# Nanobody mutations at the interface with an AraC family regulator

The target was an AraC family transcriptional regulator from Eubacteriales, possibly a single domain of it.

Target sequence: MRNFYVLATALDYIENNICNNFSLDVVAKVCSSSLSNLHKLFSYAFGYSIKDYIQRRRHSLACHDLVTTKMSILDIAIKYQYNSHEVFIRAFKKLRGESPSTYRKNHSLPNLYQS

Starting nanobody, numbered sequentially rather than by an antibody scheme: QVQLVESGGGLVQPGGRLRLSCAASGFTYKIYLTQWYRQSPGTERELVAAIISIGGLTDYGDSVKGRFTISRDNAKTTVYLEMNSLKPEDTATYYCSALDGNKFYWGRGTQVTVSS

Backbone model:
Amino acid sequence: MRNFYVLATALDYIENNICNNFSLDVVAKVCSSSLSNLHKLFSYAFGYSIKDYIQRRRHSLACHDLVTTKMSILDIAIKYQYNSHEVFIRAFKKLRGESPSTYRKNHSLPNLYQS
Amino acid sequence: QVQLVESGGGLVQPGGRLRLSCAASGFTYKIYLTQWYRQSPGTERELVAAIISIGGLTDYGDSVKGRFTISRDNAKTTVYLEMNSLKPEDTATYYCSALDGNKFYWGRGTQVTVSS
Repeated sequence: MRNFYVLATALDYIENNICNNFSLDVVAKVCSSSLSNLHKLFSYAFGYSIKDYIQRRRHSLACHDLVTTKMSILDIAIKYQYNSHEVFIRAFKKLRGESPSTYRKNHSLPNLYQS
Repeated sequence: QVQLVESGGGLVQPGGRLRLSCAASGFTYKIYLTQWYRQSPGTERELVAAIISIGGLTDYGDSVKGRFTISRDNAKTTVYLEMNSLKPEDTATYYCSALDGNKFYWGRGTQVTVSS
């Protein structure tokens, strides 16, 4: 039960701060747990690290913004705390297989995929 | 205003079943942890079940494992506790609790009485 609570508290903090700059040490402090324990719990629960969890969540939200808003690629990168426009593009291609602008073009079809 | 409202309690015979509901409203953030606790007069509160919304992770107290099931609806506004094979020992006030912003919120409770 203690580790279940730690995981839940970490998720609560991360999701409520997903667009903010925060360190993993802060997450560990909020959970009254070690960063080592958090890494272990995220690997157990999701099959990937806490860093990968954050990256996947930011990627998913960026995809949503790309198709539902007119935000520039730069503004989306800033919103989700990427160090640069170029870092965002590289990370996006690694996870999705296409650039953010190509993804927007291909998935913003009128009246078919509007959420 | 944050609010948790439990319902579905009542009187049931041993071996019976009940479904409790916990409806949440007024929360600023998404709720990622919901728990059910119970308390009998003269005893401490006991954790019954918990659910983390992401990944569908659940946990149960030893006394209810295999008999009770916690779940969420698709709209993610209501959490349920399905109680099967009820025993007199399950007689208690059942409380819903949710974590929001590193603070736990509690409902008023719903009474479950298991007796002949």

All structures and binding outcomes here were predicted by computation, and none were measured.

## CDR loops facing target Asp12 and Phe4

The first candidate was Lys30Arg/Asp100Ala/Asn102Gly. Lys30 in CDR1 grazed target Asp12, while in CDR3, Asp100 lay near that same negative charge and Asn102 brushed target Thr9, Asp12 and Val30. The modelled complex suggested that the mutations tightened binding, and the candidate became the baseline. Arg30 and Ala100 touched target Asp12 only lightly, and the Gly102 backbone hydrogen-bonded to it. Relief of charge repulsion and the new bond may both have helped, but no mutation was tested alone.

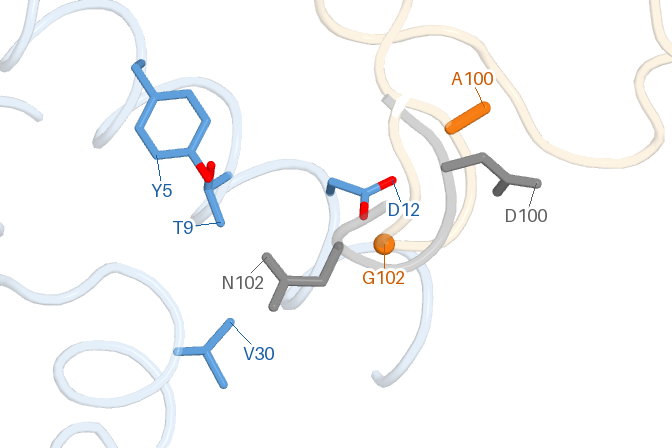
Asn102Gly and Asp100Ala near target Tyr5, Thr9, Asp12 and Val30, with old side chains in gray, new ones in orange and target residues in blue. Throughout, dashed lines are the polar contacts of just the one model drawn; a bond that most other predictions lack is treated as absent in the text.

Asp59Leu replaced a CDR2 residue resting against target Met1 and Phe4. Modelled with the target, this variant appeared to be a much stronger binder, and it was carried forward. Leu59 kept both contacts, and binder Leu33 gained one with target Tyr5. Leucine probably suited this nonpolar patch because it avoided the cost of stripping water from a carboxylate.

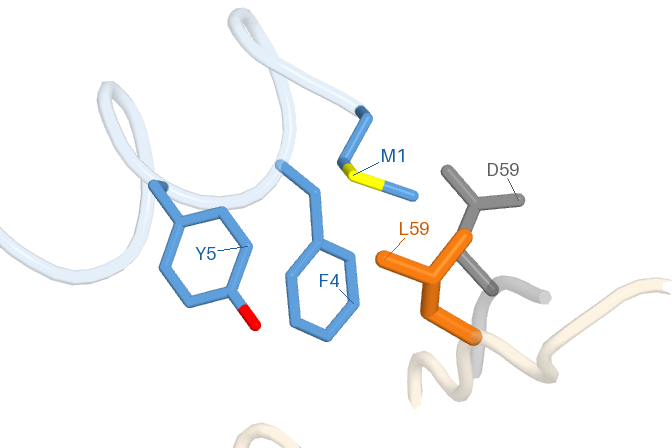
Asp59Leu beside target Met1, Phe4 and Tyr5.

Ile52Phe altered a CDR2 side chain seated against target Phe4, Leu7 and Ala8. It made predicted binding far weaker and was dropped. The complex could not be modelled reliably, so the new contacts were unknown, but the ring may have been too bulky for the space isoleucine filled.

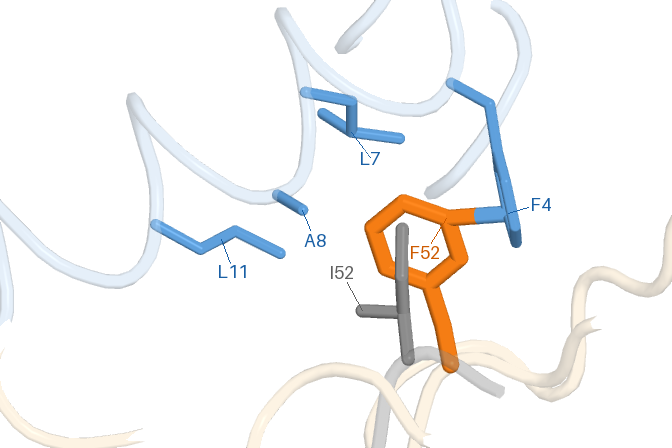
Ile52Phe with target Phe4, Leu7, Ala8 and Leu11.

## Target Glu15 and the surrounding surface

Tyr32Arg exchanged a CDR1 tyrosine that lay against target Glu15 and hydrogen-bonded to it. When this mutation was made, predicted binding went down, so Tyr32 stayed. Arg32 contacted target Asp12 and Glu15, forming a salt bridge with Asp12 and a hydrogen bond with target Asn16, while binder Leu99 reached target Ala8. These gains did not explain the decline, though the new polar bonds may not have repaid the cost of partly burying a charge.

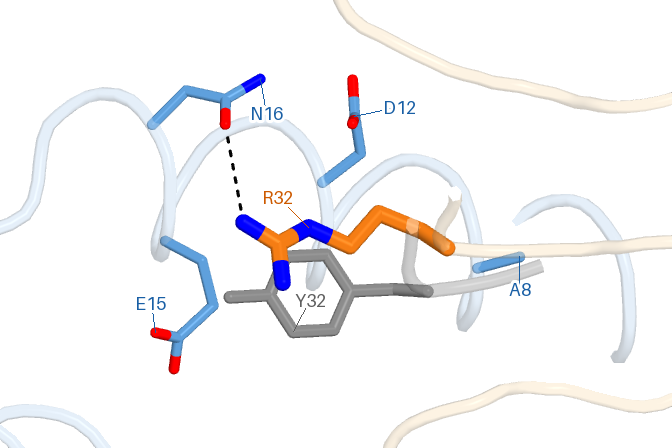
Tyr32Arg among target Ala8, Asp12, Glu15 and Asn16.

Tyr32Asp/Gly55Ala/Leu99Ile changed the same tyrosine, a CDR2 glycine that grazed target Phe46, and a CDR3 leucine lying against target Asp12. Relative to the baseline, the combination sharply lowered predicted affinity and was discarded. No dependable binding arrangement emerged. An aspartate near acidic target Glu15 was a plausible liability, although the other mutations may have contributed.

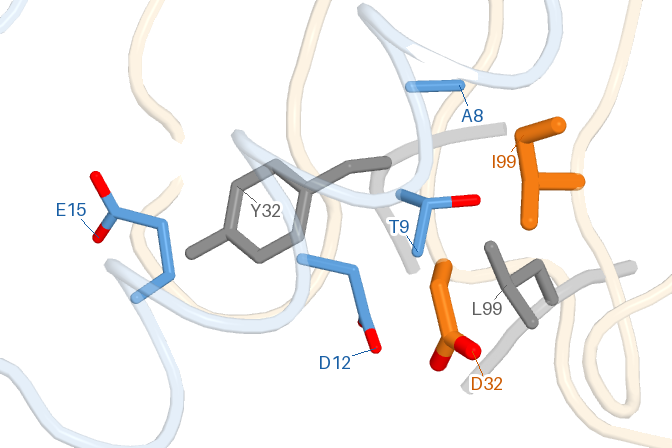
Tyr32Asp and Leu99Ile with target Ala8, Thr9, Asp12 and Glu15.

Tyr32His/Gln35Val/Ile52Leu replaced the binder's partner for target Glu15, a CDR1 glutamine that touched and hydrogen-bonded to target Tyr5, and the isoleucine against target Phe4, Leu7 and Ala8. The prediction suggested greatly loosened binding, and the baseline stood. The nanobody's placement was uncertain. Valine could not reproduce the glutamine's side-chain hydrogen bond, but the loss could not be assigned to one mutation.

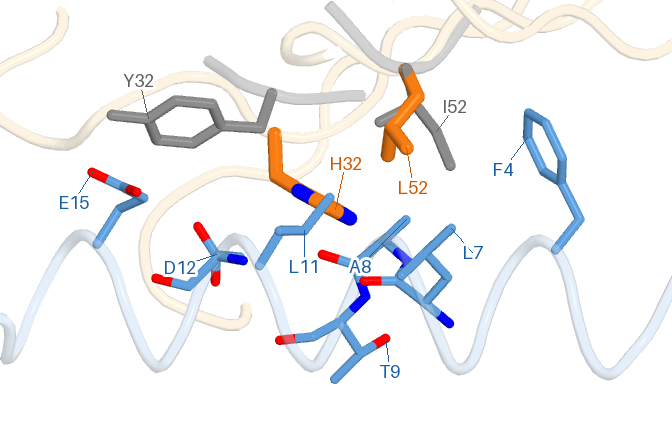
Ile52Leu and Tyr32His, superimposed on the baseline pose, with target Phe4, Leu7, Ala8, Thr9, Leu11, Asp12 and Glu15.

Arg30Glu reversed the charge of a CDR1 residue in light contact with target Asp12. The modelled variant seemed a far weaker binder and was not kept. It had no well-defined position on the target. Repulsion from the acidic surface around target Asp12 and Glu15 was a likely cause.

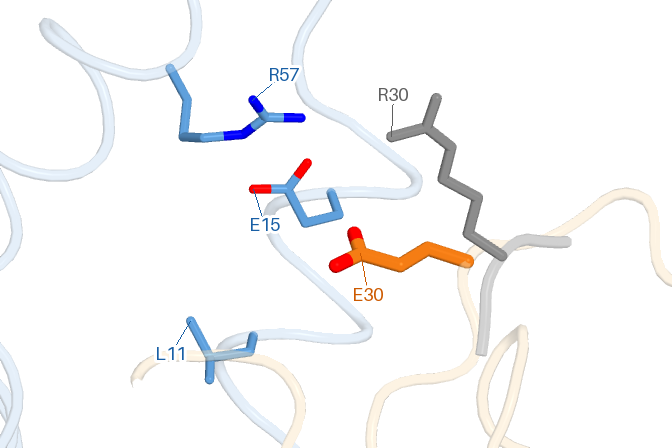
Arg30Glu, superimposed on the baseline pose, with target Leu11, Glu15 and Arg57.

## The target's N-terminal helix and nearby aromatic residues

Leu59Pro replaced the CDR2 leucine against target Met1 and Phe4. It made computed binding much weaker, and leucine was retained. Pro59 still touched both residues, and binder Leu99 gained contact with target Ala8, so the contacts offered no explanation. Proline, lacking an amide hydrogen and restricting the backbone, may have disturbed the local strand.

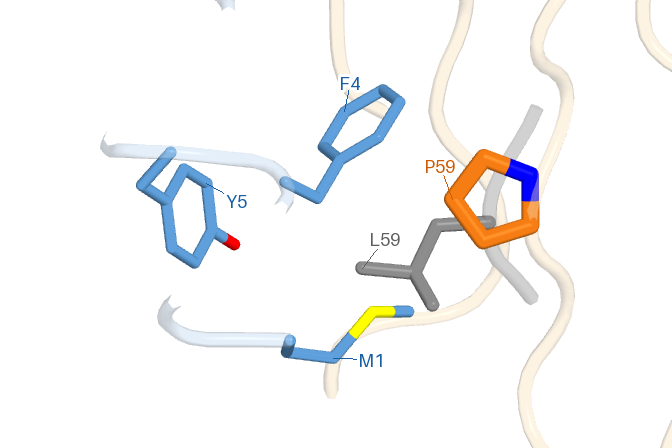
Leu59Pro beside target Met1, Phe4 and Tyr5.

Leu99Ala/Gly101Asn/Gly102Ser altered three CDR3 residues that met target Asp12, the leucine through packing and the glycines through backbone hydrogen bonds. With these mutations, predicted binding fell steeply, and none was adopted. The model gave no trustworthy complex. Reduced packing or a changed loop shape could have been responsible.

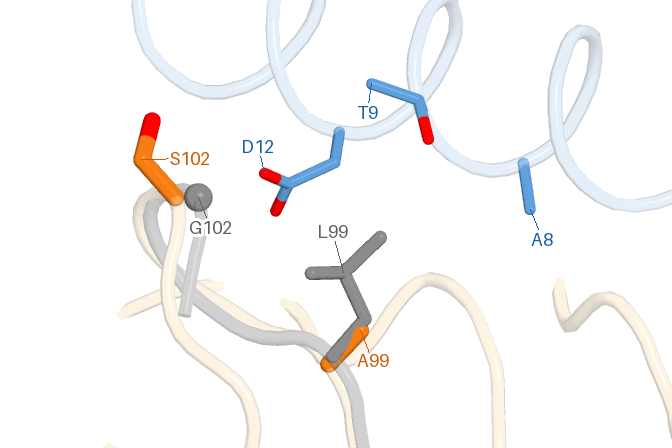
Leu99Ala and Gly102Ser, superimposed on the baseline pose, with target Ala8, Thr9 and Asp12.

Tyr29Leu/Gln35Val/Ile54Trp changed a CDR1 tyrosine against target Asn16, the glutamine bonded to target Tyr5, and a CDR2 isoleucine nestled among target Leu11, Glu15, Phe46 and Tyr53. Against the baseline, the set greatly lowered predicted affinity and was set aside. The binding mode was unresolved. Tryptophan may have overfilled its site, although this candidate also shared Gln35Val with an earlier one that fared poorly.

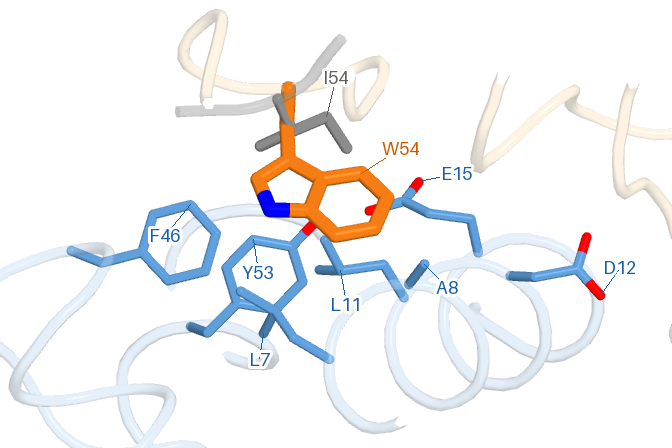
Ile54Trp, superimposed on the baseline pose, with target Leu7, Ala8, Leu11, Asp12, Glu15, Phe46 and Tyr53.

Gln35Asn shortened by one methylene the side chain that touched and hydrogen-bonded to target Tyr5. The modelled complex suggested much looser binding, so Gln35 remained. Asn35 preserved the hydrogen bond but lost the packing. Glutamine's length therefore seemed to matter as well as its amide.

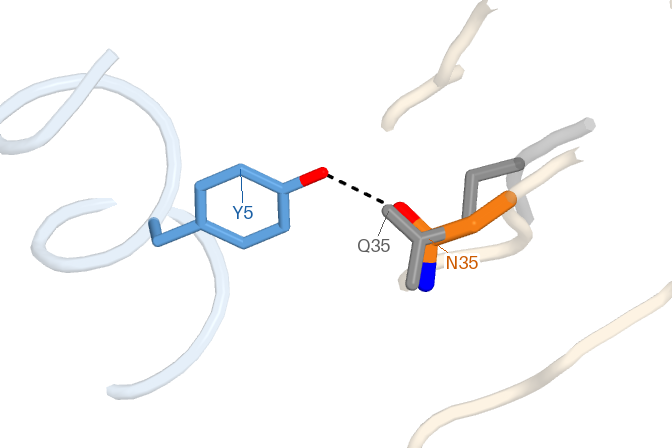
Gln35Asn next to target Tyr5.

## CDR1 and CDR3 around target Asp12

Tyr32Ile replaced the CDR1 tyrosine that rested on and hydrogen-bonded to target Glu15. In the model this variant appeared to be a stronger binder, and it became the baseline. Ile32 gave up the hydrogen bond but fitted against target Ala8, Leu11, Asp12 and Glu15. Binder Arg30 gained a salt bridge with target Glu15, and binder Leu57 gained contact with target Phe4. A compact nonpolar side chain probably matched this helix face better than tyrosine or arginine, and may have freed Glu15 to pair with Arg30.

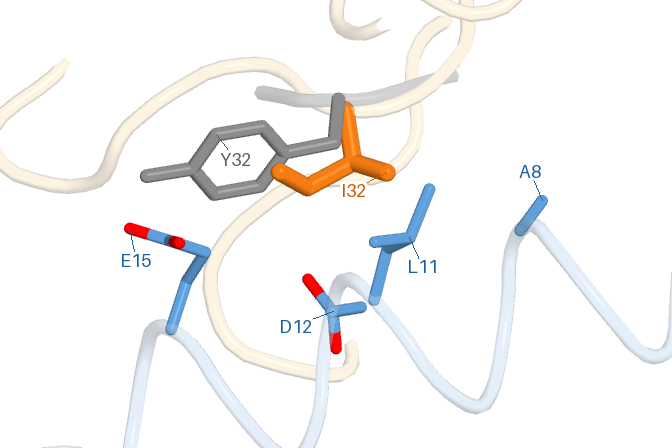
Tyr32Ile against target Ala8, Leu11, Asp12 and Glu15.

Gly102Glu added an acidic side chain where the CDR3 backbone hydrogen-bonded to target Asp12. It made predicted binding far weaker and was rejected. No reliable complex was obtained. Glutamate may have repelled the target aspartate or disfavored a backbone conformation open to glycine.

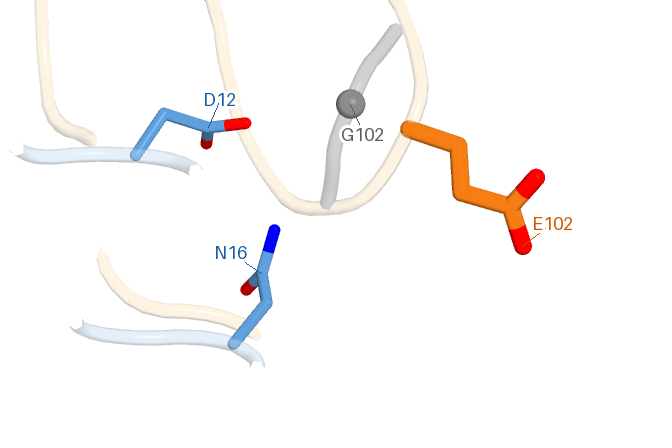
Gly102Glu, superimposed on the baseline pose, with target Asp12 and Asn16.

Leu99Ile, this time alone, moved the branch point of the CDR3 side chain lying against target Asp12. With this mutation, predicted binding went down, and Leu99 was kept. Ile99 still touched target Asp12 and binder Arg30 gained a backbone hydrogen bond with target Asn16, but binder Ile54 lost contact with target Tyr53. Branching next to the backbone may have shifted the fit.

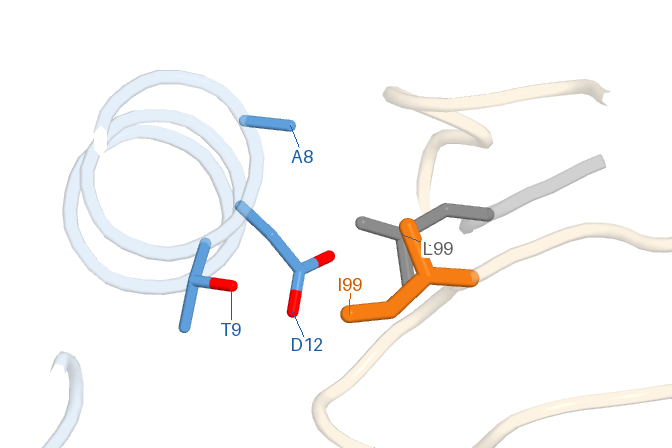
Leu99Ile near target Ala8, Thr9 and Asp12.

Leu99Phe put an aromatic ring in place of the same leucine beside target Asp12. It kept predicted affinity about level with the baseline and was not carried forward. Phe99 maintained the contact. The site apparently had room for a larger side chain that, like leucine, branched farther from the backbone.

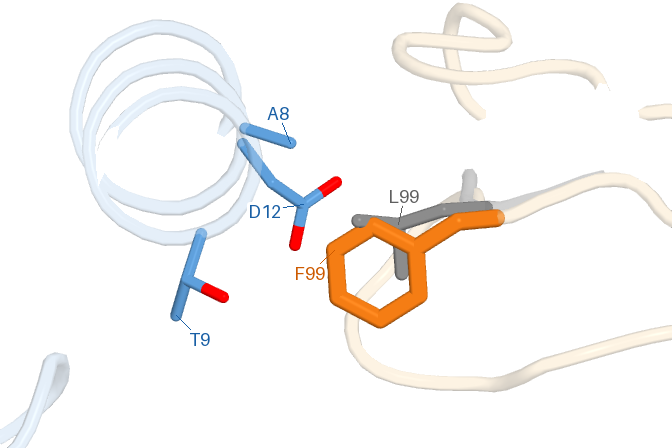
Leu99Phe near target Ala8, Thr9 and Asp12.

Gly101Asn gave a side chain to the other CDR3 glycine whose backbone bonded to target Asp12. The modelled complex suggested essentially unchanged binding, and the baseline was retained. Asn101 preserved that bond and touched target Asn16, with which binder Arg30 also gained a backbone hydrogen bond. Binder Ile54 and Leu57 lost contact with target Tyr53 and Phe4, respectively, perhaps offsetting those gains.

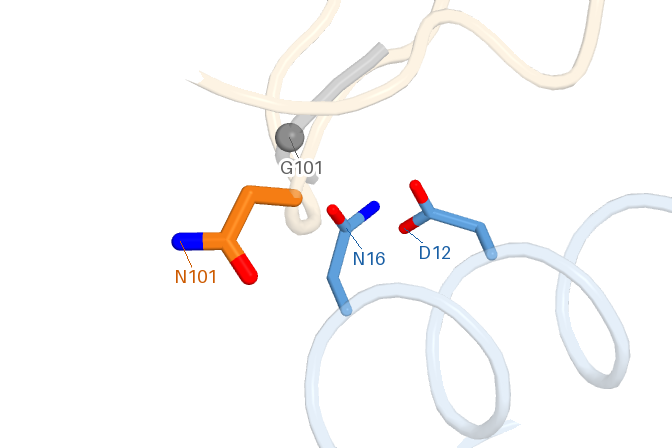
Gly101Asn with target Asp12 and Asn16.

## The interface as a whole

The best design carried Lys30Arg/Tyr32Ile/Asp59Leu/Asp100Ala/Asn102Gly. It was predicted to bind far more strongly than the starting nanobody, through a confidently modelled interface.

Final sequence: QVQLVESGGGLVQPGGRLRLSCAASGFTYRIILTQWYRQSPGTERELVAAIISIGGLTLYGDSVKGRFTISRDNAKTTVYLEMNSLKPEDTATYYCSALAGGKFYWGRGTQVTVSS

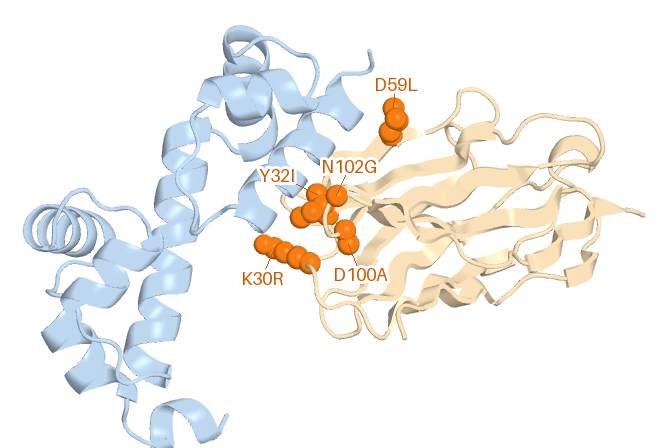
The whole final complex, with the target in pale blue, the binder in pale orange and side chains that differ from the start as orange spheres.

The predictions favored nonpolar coverage of the helical face bearing target Phe4, Tyr5, Leu7, Ala8 and Leu11. Binder Ile32, Leu33, Ala50, Ile52, Ile54, Leu57 and Leu59 supplied it, with Ile54 extending to target Phe46 and Tyr53, and Leu57 to target Tyr44 and Ala45. Single mutations supported isoleucine at binder positions 32 and 52, leucine at 59, and a glutamine at 35 long enough both to bond to and lie against target Tyr5.

Along the acidic edge, the predictions favored arginine over glutamate at binder position 30, which paired with target Glu15 despite lying near target Arg57. At target Asp12 they favored leucine or phenylalanine at binder position 99 and backbone hydrogen bonds from 101 and 102, with glycine at 102 and either glycine or asparagine at 101. They argued against acidic binder residues near target Asp12 and Glu15, and against arginine at 32, asparagine at 35, phenylalanine at 52, aspartate or proline at 59, and isoleucine at 99.